# Supplementary Note: Mutations in a Nanobody Against a *Stegomyia* Neutrophil Recruitment Protein

The target is the neutrophil recruitment protein from *Stegomyia*, possibly a single domain of it.

Target sequence: MCSIWLTFFLSFLILNTKAEQVYQTCADESFEPNDYWKQKMLCMAYRFNFYGYKSNSMYAFMDCTFIRVGWMDKGTRKWNVAKMAADMHASGFPDRTAELTEIEAMCNMEFRNKLGPMSYYRCIETSKQGPGEFKQMLRNREVEFFSKNQCQGVDLD

Starting nanobody sequence: QVQLQESGGGLVQAGGSLRLSCAASGTGNNILYMGWYRQAPGKEREFVAAIFRLGPIMYADSVKGRFTISRDNAKNTVYLQMNSLKPEDTAVYYCAVGLLGPSGSEYDPYWGQGTQVTVSS

Every structure and every effect on binding described here is computed from models, and none has been tested by experiment. Residues are numbered sequentially along each chain.

## L32V, Y33S and Y107H

In the L32V, Y33S, Y107H variant, the predicted bond with the target is far weaker than in the starting design. In that design, L32 and Y33 (CDR1) pack on target T101/E102 and M109 respectively, while Y107 (CDR3) packs on target K78. The variant yields no reliable modeled placement, so its new contacts cannot be read. All three replacements are smaller, which plausibly costs packing, but the loss cannot be divided among them.

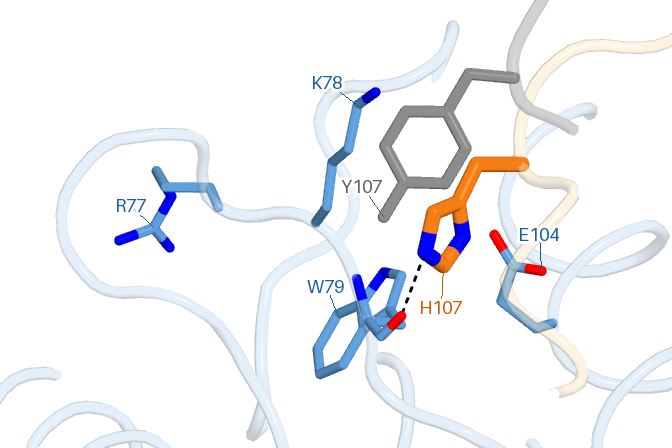
Close-up of Y107H near target residues K78 and E104, with the old side chain in gray, the new one in orange and the target in blue. These views use one predicted model apiece and draw its polar contacts as dashes; a bond that most other predictions lack is treated as absent in the text.

## G55A and Y107T

The interface with the target after G55A and Y107T is, by prediction, much less stable. Binder G55, in CDR2, has no steady target contact to lose, whereas Y107 packs on target K78. Threonine is much smaller than tyrosine and probably covers less of that lysine. The model does not settle on a dependable pose, and a contribution from G55A remains possible.

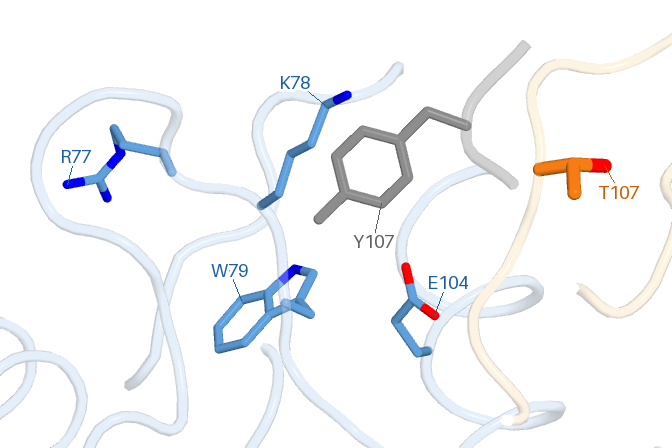
Close-up of Y107T, laid onto the earlier design's pose, near target residues K78 and E104.

## L32H and G104T

Tagged L32H, G104T; the binder is now predicted to bind the target much less readily. L32 packs on target T101 and E102, and G104 (CDR3) sits lightly against V81, T101 and E104. Histidine is more polar than leucine and plausibly a poorer packing partner. Neither new side chain can be placed with confidence, and the two effects are not separated.

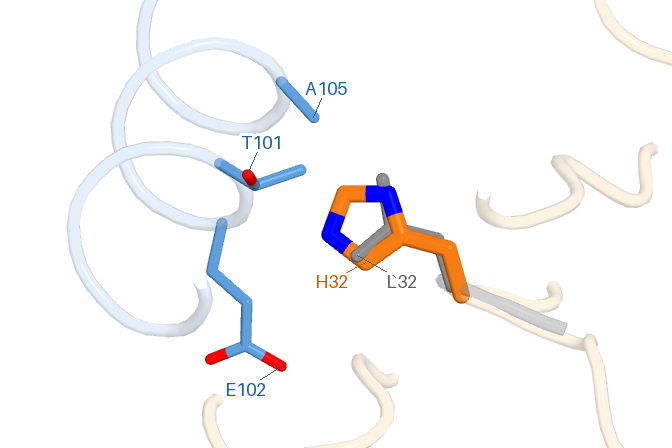
Close-up of L32H, laid onto the earlier design's pose, near target residues T101, E102 and A105.

## R53K, L54Y and Y107W

With R53K, L54Y and Y107W, the association of the binder with the target seems, in the models, to deteriorate sharply. The neighboring CDR2 residues R53 and L54 each make a backbone hydrogen bond to target E102, and L54 also packs there. R53K keeps the positive charge, and Y107W keeps an aromatic ring over the K78 region. Similar chemistry therefore does not rescue the combination. No trustworthy pose emerges, and the contacts do not show which mutation is responsible.

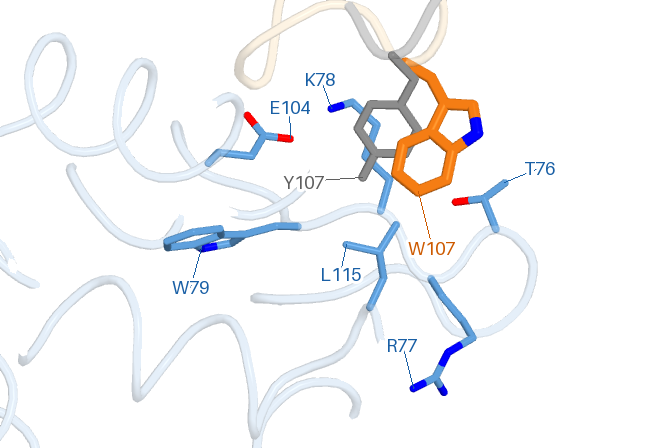
Close-up of Y107W near target residues K78, W79, E104 and L115.

## P56N and S103R

Entry for the P56N, S103R variant of this binder. Verdict: improved binder, by prediction. P56, in CDR2, packs on target M106 and Q129; N56 keeps M106, gives up Q129 and gains a hydrogen bond to E102. In CDR3, S103 loses its backbone-to-backbone hydrogen bond with target V81 and A82, and R103 finds no steady partner. The polar asparagine plausibly suits the charged E102 better than proline does, though the share of S103R is unknown. Both mutations are carried forward in the working design.

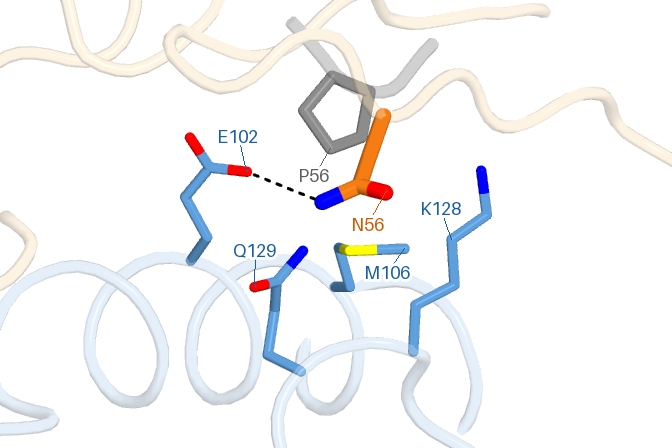
Close-up of P56N near target residues E102, M106 and Q129.

## Y33R, A50D and M58W

If Y33R, A50D and M58W go ahead, the working design is expected to remain the better binder of the target. The variant adopts a different pose. Y33 and A50 (CDR2) leave target M109, and M58 (CDR2) exchanges its M106/M109 packing for a broader patch of I103, M106, C123, T126 and S127. D50 only brushes T126. R33 hydrogen-bonds to T126 but also lies against target R122, where two positive charges probably repel. The wider tryptophan contact does not compensate for the whole change.

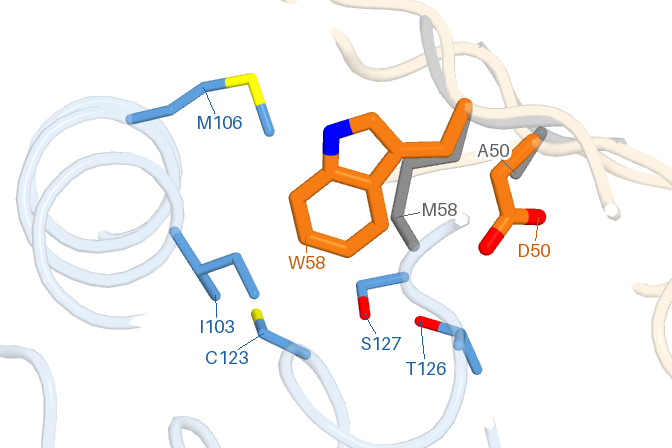
Close-up of M58W and A50D, with the old binder laid onto the new pose, near target residues I103, M106, C123, T126 and S127.

## F52K and Y107H

In the F52K, Y107H variant, the predicted bond with the target is far weaker than in the working design. F52, in CDR2, packs on target E102, A105, M106 and M109, and Y107 now packs on both K78 and N108. Lysine could attract E102, but its charge is a poor match for the alanine and methionines, a plausible reason for the loss. The pose is unreliable, and Y107H may contribute.

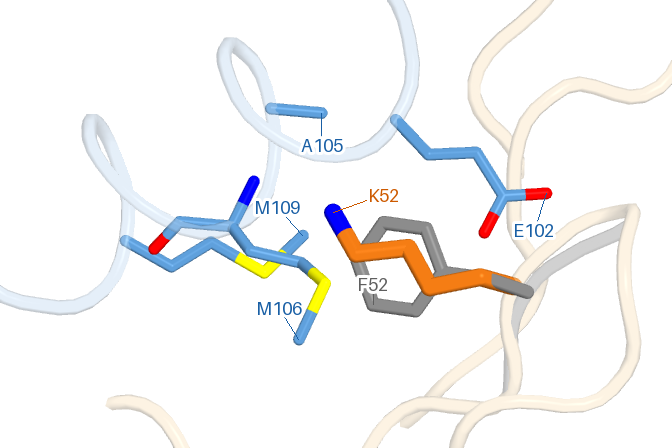
Close-up of F52K, laid onto the earlier design's pose, near target residues E102, A105, M106 and M109.

## A50G and F52W

The interface with the target after A50G and F52W is, by prediction, much less stable. A50 packs on target M109, and F52 covers E102, A105, M106 and M109. Tryptophan stays aromatic but is larger, so it may not fit the space phenylalanine occupies. Glycine also removes the small side chain at position 50. Without a dependable pose, neither cause can be confirmed.

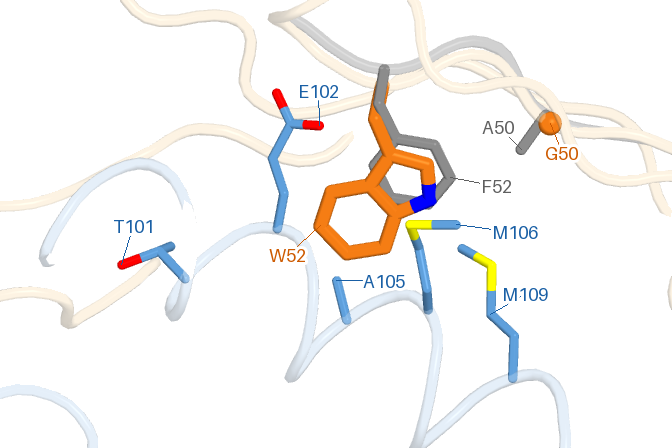
Close-up of F52W and A50G, laid onto the earlier design's pose, near target residues E102, A105, M106 and M109.

## F52L and L54A

Tagged F52L, L54A; the binder is now predicted to bind the target less readily. L52 keeps E102 and M106 but loses A105 and M109. A54 retains its backbone hydrogen bond to E102, yet the leucine's packing on A98, E99 and E102 disappears, as expected for a much smaller side chain. L32 and Y33 gain A105, and binder E44 hydrogen-bonds to target N113. Against these gains, the R53 backbone bond to E102 and the N56 packing on M106 are lost.

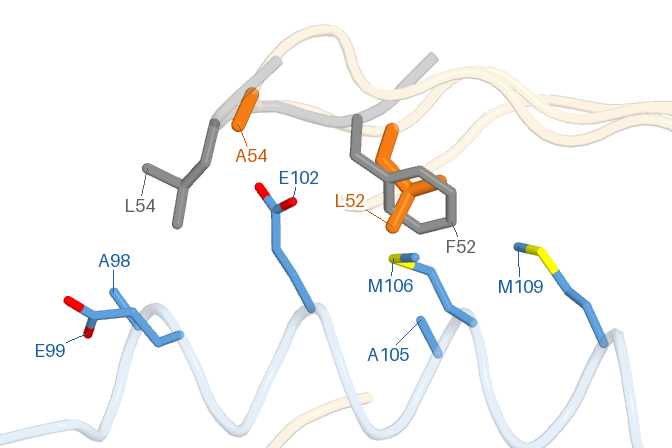
Close-up of F52L and L54A near target residues A98, E99, E102, A105, M106 and M109.

## L32Q and A50Y

With L32Q and A50Y, the association of the binder with the target seems, in the models, to deteriorate sharply. L32 packs on target T101 and E102, and A50 on M109. Tyrosine is far bulkier than alanine and may crowd the interface at position 50, while glutamine makes position 32 polar. The modeled pose is too uncertain to show either effect directly.

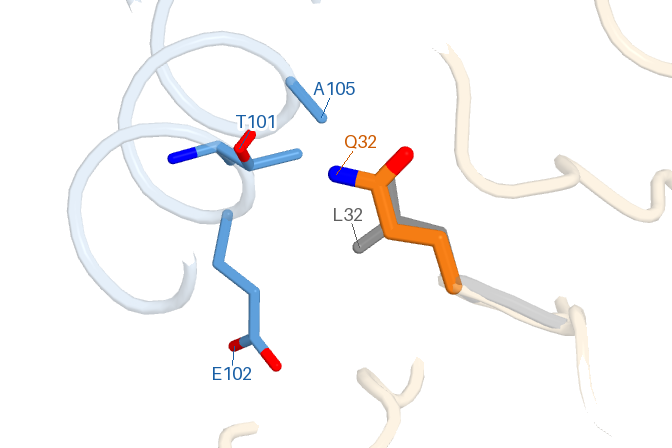
Close-up of L32Q, laid onto the earlier design's pose, near target residues T101, E102 and A105.

## L54H and Y107Q

Entry for the L54H, Y107Q variant of this binder. Verdict: strongly impaired binder, by prediction. H54 still packs on target E102 and hydrogen-bonds to it, but the packing on A98 and E99 is gone. Q107 makes only slight contact with K78 and none with N108. Y33 gains A105, while R53 loses its backbone bond to E102. Both new side chains are more polar and plausibly pack less well, but their effects are not separated.

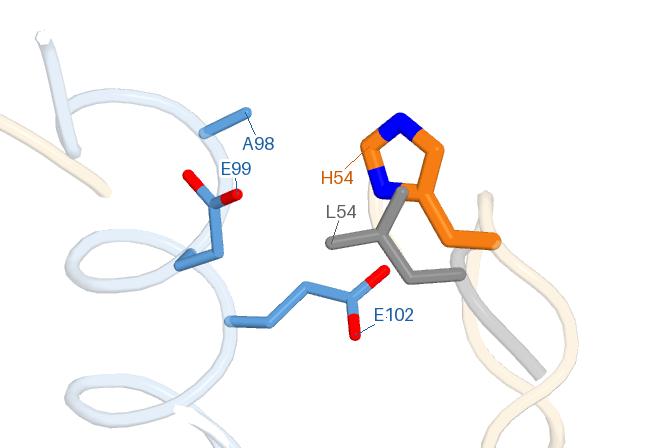
Close-up of L54H near target residues A98, E99 and E102.

## Y33V, A50L and R53T

If Y33V, A50L and R53T go ahead, the working design is expected to remain much the better binder of the target. Y33 and A50 both pack on target M109, and R53 offers its backbone to E102. Leucine is greasy like alanine but larger, so crowding at position 50 is one plausible reason. No pose is firm enough to test that idea or to separate the three mutations.

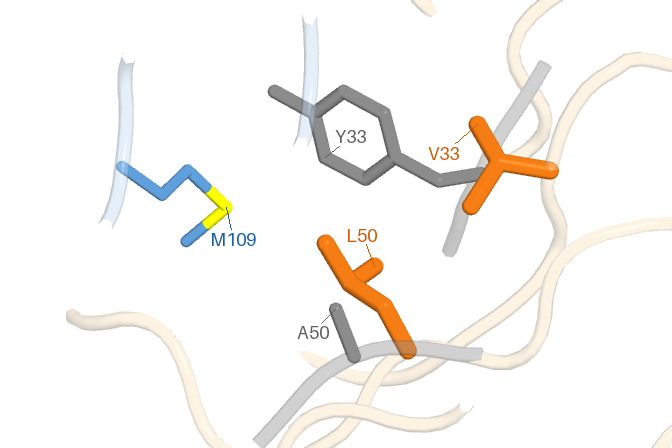
Close-up of A50L and Y33V near target residue M109.

## M58T and Y107H

In the M58T, Y107H variant, the predicted bond with the target is far weaker than in the working design. M58 packs on target M106 and M109, methionine against methionine. Threonine is shorter and more polar, so it probably covers them less well. Y107H again alters the side chain beside K78 and N108, and the unsettled pose leaves the two contributions entangled.

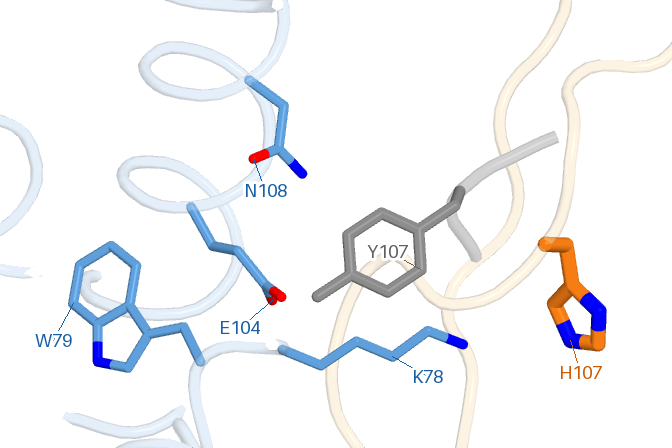
Close-up of Y107H, laid onto the earlier design's pose, near target residues K78, E104 and N108.

## F52E, L100R and Y107K

The interface with the target after F52E, L100R and Y107K is, by prediction, much less stable. F52 packs on E102 and its greasy neighbors, L100 (CDR3) makes slight contact with T101, and Y107 packs on K78 and N108. Glutamate at position 52 brings a negative charge toward the target's own E102, where repulsion is likely. The pose is not reliable, and the other two mutations may also do harm.

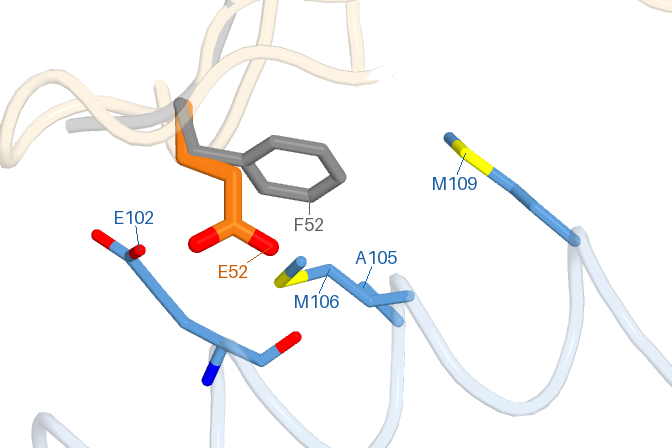
Close-up of F52E, laid onto the earlier design's pose, near target residues E102, A105, M106 and M109.

## A50G and F52L

Tagged A50G, F52L; the binder is now predicted to bind the target much less readily. L52 keeps E102, M106 and M109, losing only A105, while G50 has no steady contact with the target. L32 also loses E102, and L54 loses E99. Removing alanine's small side chain plausibly explains the lost M109 contact at position 50, but not necessarily the size of the decline.

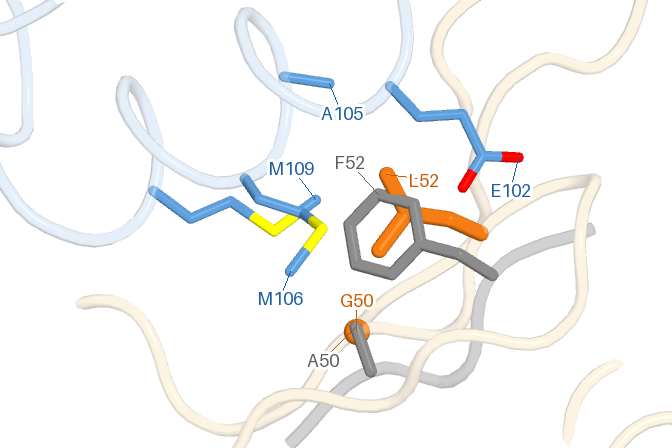
Close-up of F52L and A50G near target residues E102, A105, M106 and M109.

## F52L, L99V and P109D

With F52L, L99V and P109D, the association of the binder with the target seems, by prediction, to improve. L52 retains E102 and M106 but gives up A105 and M109. Positions 99 and 109, both in CDR3, have no steady target contact before or after. Elsewhere in CDR3, G104 gains a backbone hydrogen bond to T101, S105 exchanges its hydrogen bond to E104 for packing on A82, and Y107 moves from K78 to A105. L54 loses A98. These contacts do not fully explain the gain or assign it to one mutation. All three mutations enter the working design.

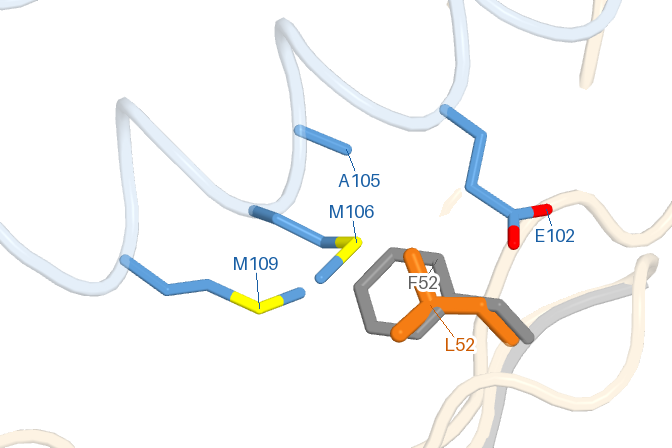
Close-up of F52L near target residues E102, A105, M106 and M109.

## Resulting design

The best design overall carries F52L, P56N, L99V, S103R and P109D, and is predicted to bind far better than the starting nanobody. Confidence in its modeled interface is moderate.

Final nanobody sequence: QVQLQESGGGLVQAGGSLRLSCAASGTGNNILYMGWYRQAPGKEREFVAAILRLGNIMYADSVKGRFTISRDNAKNTVYLQMNSLKPEDTAVYYCAVGVLGPRGSEYDDYWGQGTQVTVSS

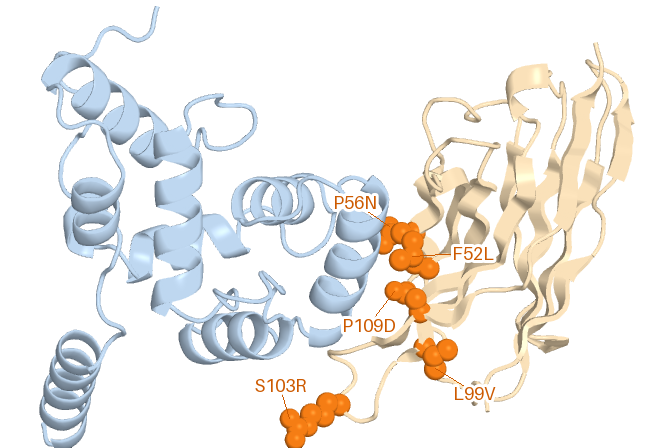
The whole final complex, with the target in pale blue, the binder in pale orange and the side chains that differ from the start as orange spheres.

## What this target favors in a binder

The predictions favor a greasy CDR1 and CDR2 surface against target M106 and M109, bordered by hydrogen bonds to E102. Y33, A50 and M58 supply much of the packing, along with F47 from the framework. Position 50 seems to want a small side chain: glycine, aspartate, leucine and tyrosine all appear in weaker designs, though always with other mutations.

Position 52 favors an uncharged, greasy side chain of moderate size. Leucine occurs in both better and worse combinations, so its partners matter; lysine, glutamate and tryptophan occur only in much weaker ones. Leucine is the safest choice at positions 32 and 54, and N56 is a promising polar partner for E102.

In CDR3, Y107 is best left alone, since every design that replaces it is predicted to be much weaker, even with tryptophan. G104 is also worth keeping, on thinner evidence. The main things to avoid are negative charge facing E102, positive charge near R122, and polar or shortened side chains over the methionines. Because no mutation is tested alone, these remain preferences rather than rules.